# Reading a nanobody interface on CdiI

A tryptophan sits in a loop of our target, the ribonuclease toxin immunity protein CdiI from an unclassified Stenotrophomonas. The site around it also includes neighbouring phenylalanines and several acidic side chains.

Target sequence: MYIQNKYLFEERPDTSNPAWIVKRYFDEVYDSGHFVHVVSLLAKRWGYTTDDVACHFPDHDSFFEEDRFEGVQFIVALPLPQPDEVVVSDAEFVAWLQESCRRYLLKHPSDEAEISEALGQLATWFIPER

Starting nanobody: EVQLVESGGGLVQPGGSLRLSCAASGFTIRRYALAWFRQAPGKEREGVSGIKVLTGRTYYADSVKGRFTISSDNAKNTVYLQMNSLRPEDTAVYYCARVASGAYPEDERDRYDYWGKGTLVTVSS

Predicted structure:
Amino acid sequence: MYIQNKYLFEERPDTSNPAWIVKRYFDEVYDSGHFVHVVSLLAKRWGYTTDDVACHFPDHDSFFEEDRFEGVQFIVALPLPQPDEVVVSDAEFVAWLQESCRRYLLKHPSDEAEISEALGQLATWFIPER
Amino acid sequence: EVQLVESGGGLVQPGGSLRLSCAASGFTIRRYALAWFRQAPGKEREGVSGIKVLTGRTYYADSVKGRFTISSDNAKNTVYLQMNSLRPEDTAVYYCARVASGAYPEDERDRYDYWGKGTLVTVSS
């Protein structure tokens, strides 16, 4: 199957806004052809890392103090001298995951049931405000 | 099959150096964090050093900072631990472990999903 547009968010990132890191993560995952599978992992708070980007969840019992952050960490390890990173809140992460899925379904409407099932995993841990 | 094979252990005098290797197969180390642990006789296993291979970020226990250096070589799919200025207290079996890629579970044992069999380091006069 040929996909004409490889991006859910943007071909040219606006690096002046840290949100570009999150958009790049989901665009790389989309381009990999594994988007639905990765949504199912992230919705369960399982991190997923490619050769170029990563999404990490905190581990408060880690041997390493750097794993004891609050929120969700996104990394772009492109050929820059140092990786670009951003940590977003759990609520922001859920919003980004849902928006990436919404954009995905505009291009792949037949996957709605699988996406719904994957996103259903959020209920195991995420309690929306109010 | 995921495997981690440590090598490079041996007998060395205090003040000496050794380089441990952890050769990985069945997965690409670039996508994972790997760590070295050690266990001396009669003691609990303790973390020594770790590396997040994608970013190159490294972590060290206070007892080894400035003496040990962790590194990786993606082409050889191998992680190294350079141990300098060795002390008798560094005597232990050293293990390589892979950090699980899933969310951190409530059980600490699940944080590291694969372990090597270890390599013995003895620092003695």

All structures and binding effects here come from computation, not experiment. Numbering runs sequentially along each chain, with no antibody scheme. Each mutant is built on and compared with the template, the best design so far. Edited residues always belong to the binder.

## CDR3 and the Trp46 loop

Q: Take G102S+A103G+Y104F. Gly102 skims target residues Arg45 to Gly47, Ala103 makes a backbone hydrogen bond with Arg45, and Tyr104 has no lasting partner. Would this mutant bind better or worse?

A: Neither; it is predicted to bind about the same, so the template stays. Gly103 keeps the hydrogen bond, which needs no side chain, while Ser102 and Phe104 only brush the target.

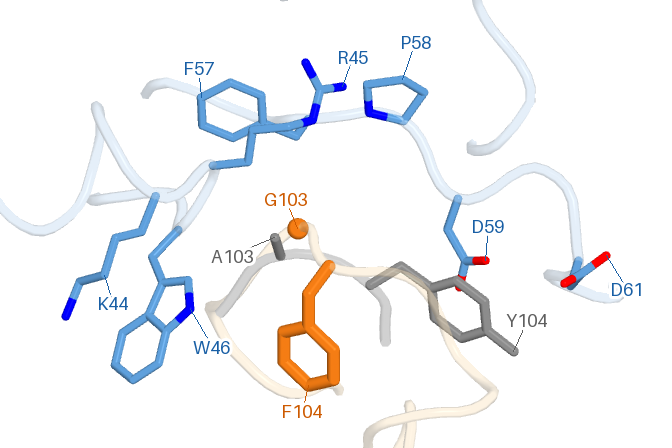
A103G+Y104F near target Arg45 and Trp46, with old side chains gray, new ones orange and target residues blue. Here and below, any dashes link polar atoms that lie close in one sampled model; only those that persist from model to model count as bonds in the text.

Q: In G50V+Y104L+R111Y, Gly50 grazes target Phe64, Tyr104 is free, and Arg111 lies against target Asp59, Asp61 and Ser62, forming a salt bridge with Asp59. Tighter or looser?

A: Looser, by prediction. Val50, Leu104 and Tyr111 all find packing partners, but the pose shifts and binder Tyr59 leaves target Phe64. The new packing may not repay that loss and the missing salt bridge.

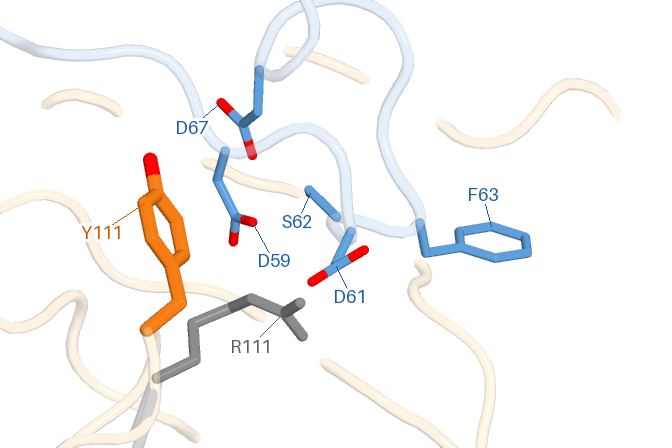
R111Y beside target Asp59, Asp61 and Asp67.

Q: Y104V+E108Y+R111Y replaces the same Tyr104 and Arg111, plus Glu108, which sits near the like charge of target Asp61. How should it rank?

A: Far below the template in predicted binding. No reliable pose emerges, so contacts cannot explain why. Removing an apparent repulsion is no guarantee of a gain.

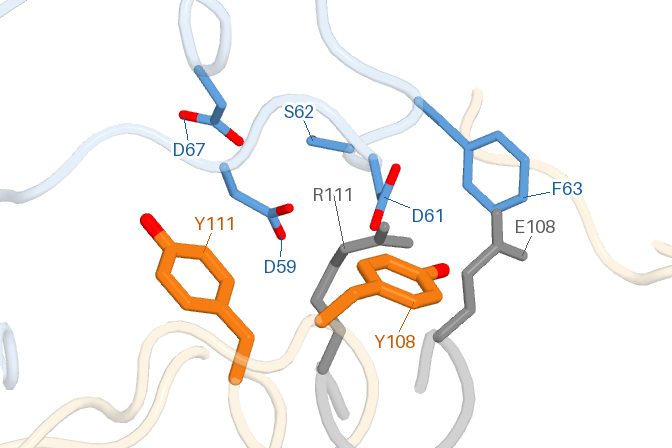
R111Y+E108Y with target Asp59, Asp61 and Ser62.

Q: P105G+D113T changes CDR3 residues that have no stable contact with the target. Does predicted affinity rise or fall?

A: It rises, and this becomes the template. Gly105 brushes target Trp46 and Gly47, while Thr113 stays free. In a shifted pose, binder Ala103 and Tyr104 reach target His56, and framework Phe37 meets target Phe63. Binder Glu108 and Arg111 leave Asp61, and the Asp59 salt bridge goes. Trading rigid proline for glycine may let the loop resettle, though neither edit is tested alone.

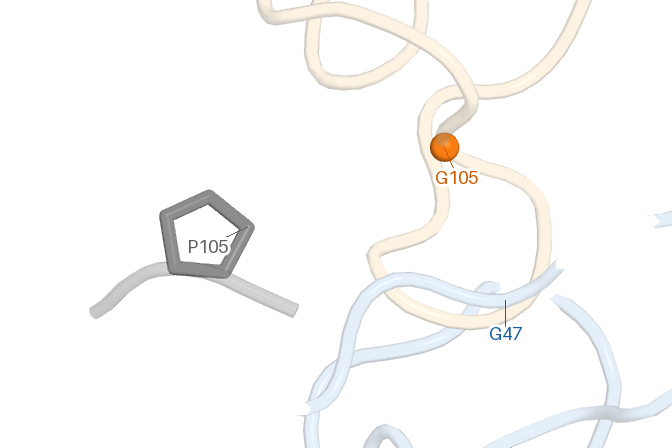
P105G near target Gly47, with the old binder laid onto the new pose.

Q: In L34M+G102S+G105A, Leu34 skims target Phe64, and the glycines lightly touch the target around Gly47. Does stronger binding follow?

A: No; predicted binding matches the template, which stays. Ser102 adds a backbone hydrogen bond to Gly47, and the other contacts remain light. An extra hydrogen bond need not bring a net gain.

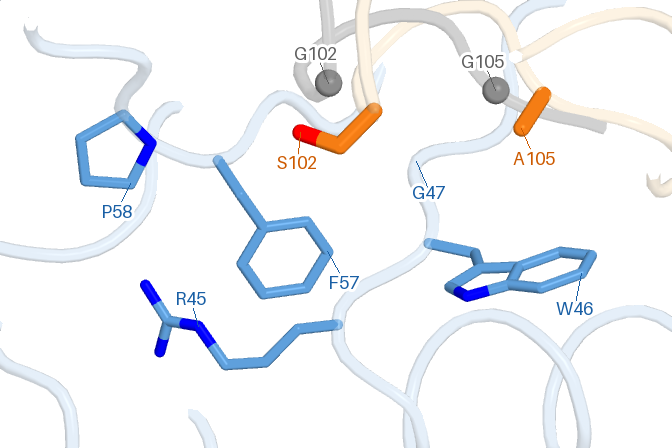
G102S+G105A near target Arg45, Trp46 and Gly47.

## The Asp51 edge and the phenylalanine patch

Q: Arg31 rests on target Thr50 and forms a salt bridge with Asp51, while Arg111 now lies against target Trp46. What would you expect from R31W+R111K?

A: Expect far weaker binding; the prediction finds no credible pose. Tryptophan is bulky and cannot pair with an aspartate's charge, a plausible cause, although this mutant cannot separate the edits.

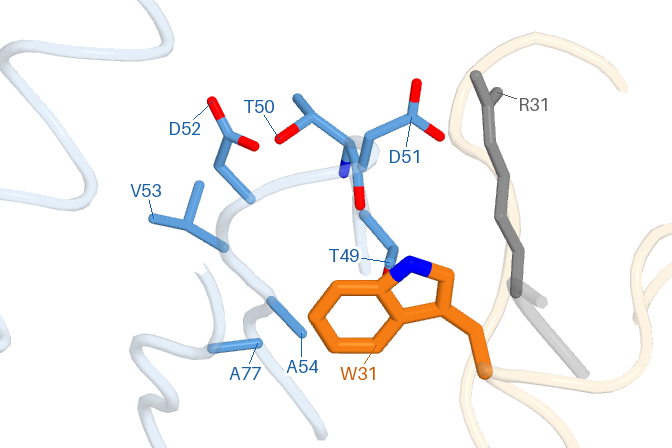
R31W beside target Thr50 and Asp51.

Q: R31Q+G50E replaces that same arginine, along with Gly50, which grazes target Phe63 and Phe64. Better or worse?

A: Predicted worse. Gln31 hydrogen-bonds to the backbone of target Thr50 and Asp51 but offers no salt bridge. Glu50 presses against the phenylalanines, the pose shifts, and binder Ala33 and Ala35 lose them. Both the lost charge pair and crowding at position 50 could contribute.

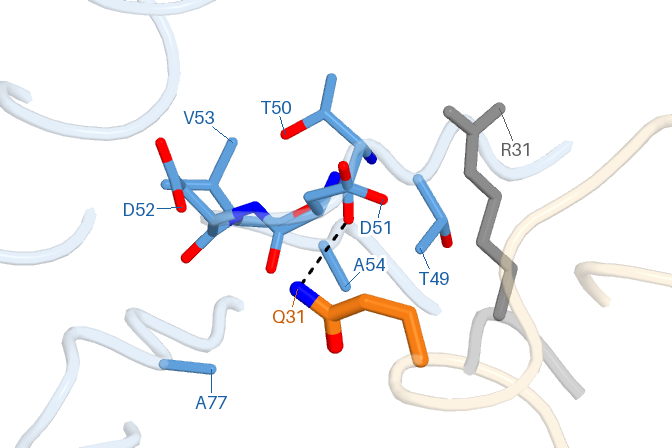
R31Q beside target Thr49, Thr50 and Asp51.

Q: In I51V+R111K, Ile51 is at the fringe of target Phe64 and Arg111 leans on target Trp46. Tighter or looser?

A: About as tight, by prediction, and the template stays. Both contacts survive, although binder Tyr104 leaves target His56. Lysine, also long and positive, seems adequate here, which points to R31W as the likelier trouble in R31W+R111K.

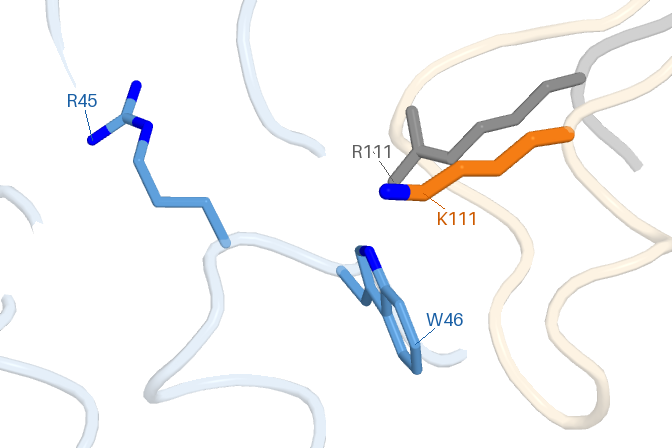
R111K beside target Arg45 and Trp46.

Q: For A35M+I51M+A103T, Ala35 touches target Phe63, Ile51 skims Phe64, and Ala103 rests on His56. Where does it rank?

A: Above the template in predicted binding, so it takes over. Met35 reaches both Phe63 and Phe64, while Met51 stays peripheral, Thr103 only grazes His56, and binder Lys52 loses a salt bridge to target Glu66. Methionine's flexible, nonpolar chain suits aromatic rings and is the likeliest source of the gain.

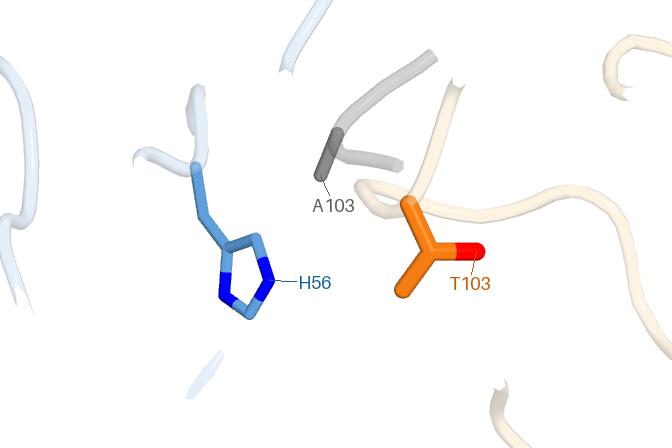
A103T near target His56, with the old binder laid onto the new pose.

Q: In M51I+V53P+T103G, Met51 and Thr103 lightly touch target Phe64 and His56 respectively, and Val53 has no regular partner. Is affinity gained or lost?

A: Predicted affinity is gained, and this is the new template. Ile51 and Pro53 add no contacts, but Gly103 lies lightly along target Gly47 to Thr49, Cys55 and His56. Binder Gly105 makes a backbone hydrogen bond with target Thr49, binder Glu108 pairs with target Lys44, and the Lys52 bridge to Glu66 returns. Glycine may let CDR3 lie closer in this pose, though proline could also help by stiffening CDR2.

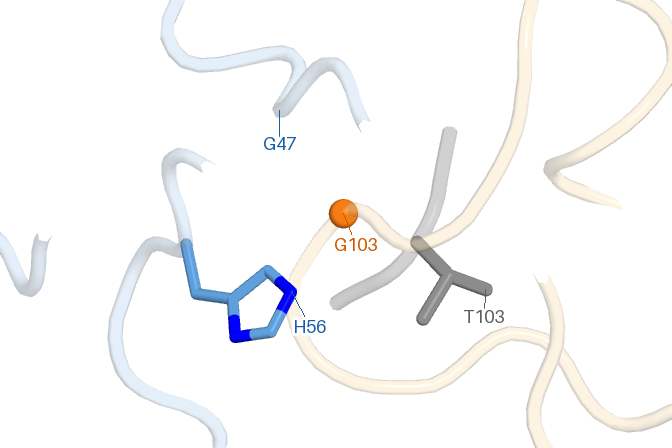
T103G near target Gly47 and His56.

Q: In T28I+R30Q+T58S, the threonines skim target Asp51 and Phe64 respectively. Arg30 hydrogen-bonds to the Asp51 backbone and lies against Asp51 and Leu78. Does binding strengthen?

A: No, it is predicted to weaken greatly. Ile28 settles against Asp51 and Ser58 changes little, but Gln30 only brushes the target, and the links to target Thr49 and Lys44 disappear. Arginine's reach and charge probably secure this edge.

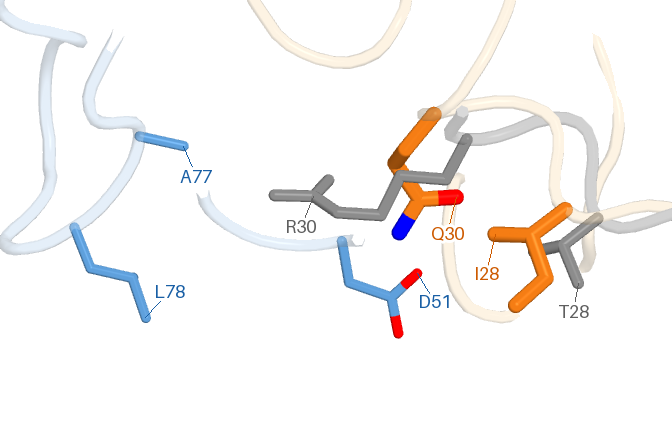
R30Q+T28I near target Asp51, Ala77 and Leu78.

## The three loops across the site

Q: R30G+S101T+E106V removes that arginine's side chain. Ser101 grazes target Asp59, Ser62 and Asp67, and Glu106 grazes His37, Leu41, Tyr48 and Thr49. What would you expect?

A: Much weaker predicted binding. Thr101 gains a hydrogen bond to Asp59, but Gly30 loses hold of the target and Val106 only skims Tyr48. Arg30 is the common loss with the previous mutant, strengthening the case for it.

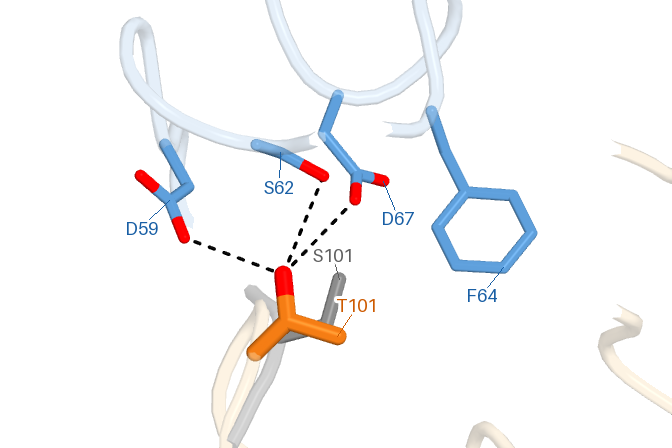
S101T near target Asp59, Ser62 and Asp67.

Q: In L54E+Y59V+G103D, Leu54 rests on target Ala77, Tyr59 covers Phe63 and Phe64, and Gly103 lies near Thr49 and His56. Better or worse?

A: Predicted far worse. Asp103 hydrogen-bonds to Thr49 and His56, and Val59 keeps the phenylalanines, but Glu54 loses contact. The pose shifts and binder Arg30 lets go of target Asp51. Extra negative charge probably suits this acidic site poorly.

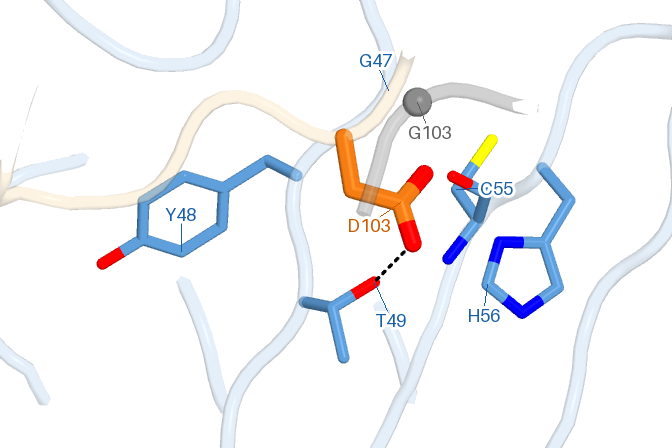
G103D beside target Gly47, Thr49 and His56.

Q: In L34I+S101R+G105N, Leu34 skims target Phe64, Ser101 sits by Asp59 and Asp67, and Gly105 bonds to the Thr49 backbone. Tighter or looser?

A: Looser, the prediction says. Ile34 loses touch, and Arg101 brushes target Gly47 and Tyr48 instead of the acids. Asn105 meets Trp46, but the Thr49 bond and Lys44 bridge vanish as the pose shifts. Larger side chains may unseat CDR3.

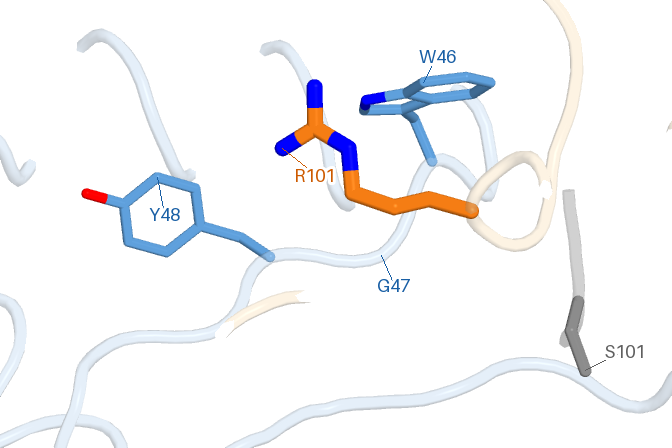
S101R near target Trp46, Gly47 and Tyr48, with the old binder laid onto the new pose.

Q: For M35A+K52L+G103A, Met35 spans target Phe63 and Phe64, Lys52 lies on Phe64 while pairing with Glu66 and Asp67, and Gly103 skims the Gly47 loop. How does it rank?

A: Far below the template in predicted binding. The pose shifts, Ala35 keeps only Phe64, and Leu52 and Ala103 make just glancing contacts. Lost packing and lost salt bridges probably add up.

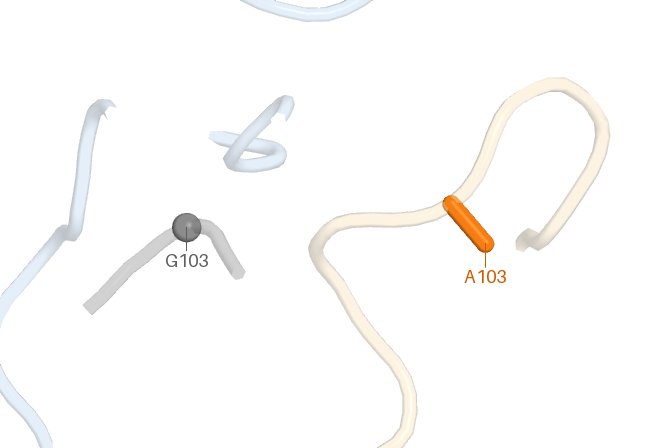
G103A with the old binder laid onto the new pose and no target residue near enough to draw.

Q: T28S+K52L+R111K replaces Lys52 again. Thr28 grazes target Asp51, and Arg111 lies on Trp46 while hydrogen-bonding to the Gly47 backbone. Does affinity rise or fall?

A: Predicted affinity falls. Ser28 still grazes Asp51, and Lys111 keeps Trp46 without the hydrogen bond. Leu52 keeps Phe64 but cannot pair with the acids. Since R111K was tolerated earlier, the missing charge at position 52 is the stronger suspect.

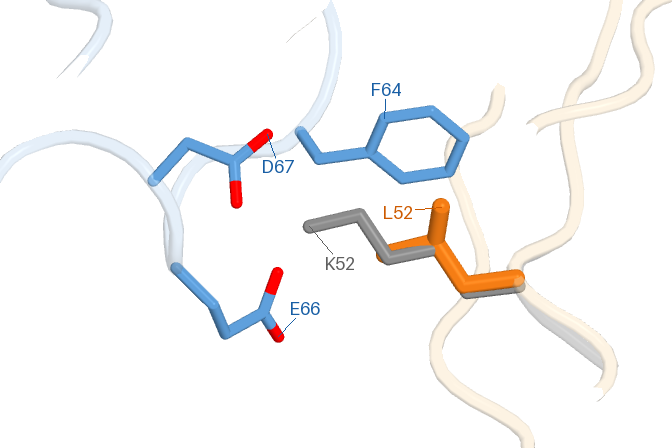
K52L beside target Phe64, Glu66 and Asp67.

Q: In Y59F+S101A+G103L, Tyr59 covers the target phenylalanines, while Ser101 and Gly103 lightly touch the target near Asp59 and Gly47 respectively. Does stronger binding result?

A: No, predicted binding weakens. Phe59 preserves the aromatic contacts, and Ala101 and Leu103 only skim the surface. Binder Gly105 loses target Thr49, and binder Glu108 loses Lys44 and Trp46. Leucine's bulk may keep CDR3 from lying close.

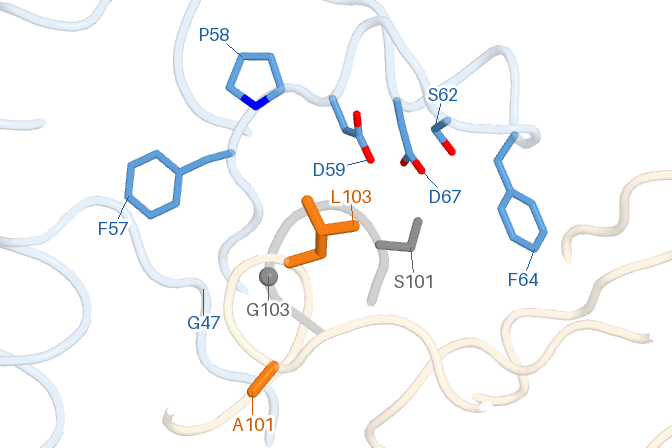
G103L+S101A near target Gly47, Asp59 and Ser62.

## What the target wants

The best design is the M51I+V53P+T103G mutant, which differs from the start by A35M+V53P+A103G+P105G+D113T. It is predicted to bind far better than the start, with moderate confidence in the modelled interface.

Final sequence: EVQLVESGGGLVQPGGSLRLSCAASGFTIRRYALMWFRQAPGKEREGVSGIKPLTGRTYYADSVKGRFTISSDNAKNTVYLQMNSLRPEDTAVYYCARVASGGYGEDERDRYTYWGKGTLVTVSS

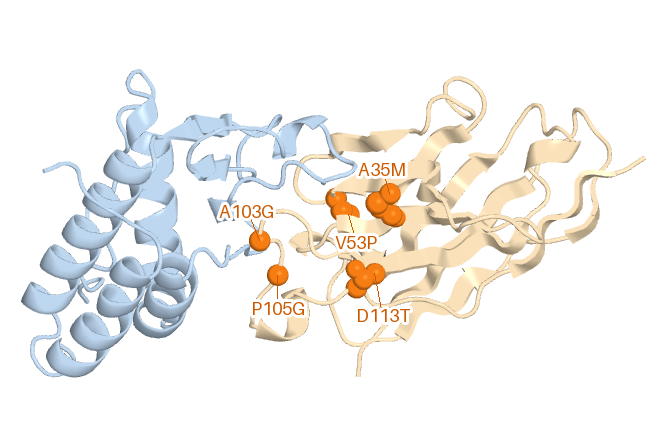
The final complex, with the target pale blue, the binder pale orange and side chains that differ from the start as orange spheres.

The predictions favor positive side chains facing the target's acids: binder Arg30 and Arg31 at Asp51, Lys52 at Glu66 and Asp67, and Arg57 at Glu85. They favor nonpolar or aromatic cover for target Phe63 and Phe64, supplied by binder Ala33, Met35, Phe37 and Tyr59. Binder Leu54 and Thr55 extend the packing to target Ala77, Ile75 and Pro83.

In CDR3, they favor glycines at 103 and 105, with binder Tyr104 on target His56, Glu108 paired with target Lys44, and a long positive residue at 111 against target Trp46.

They argue against removing the positive charges at binder positions 30, 31 and 52, putting an acid at 54, or adding bulk at 50, 103 and 105. Because every mutant combines edits, each of these preferences remains an inference.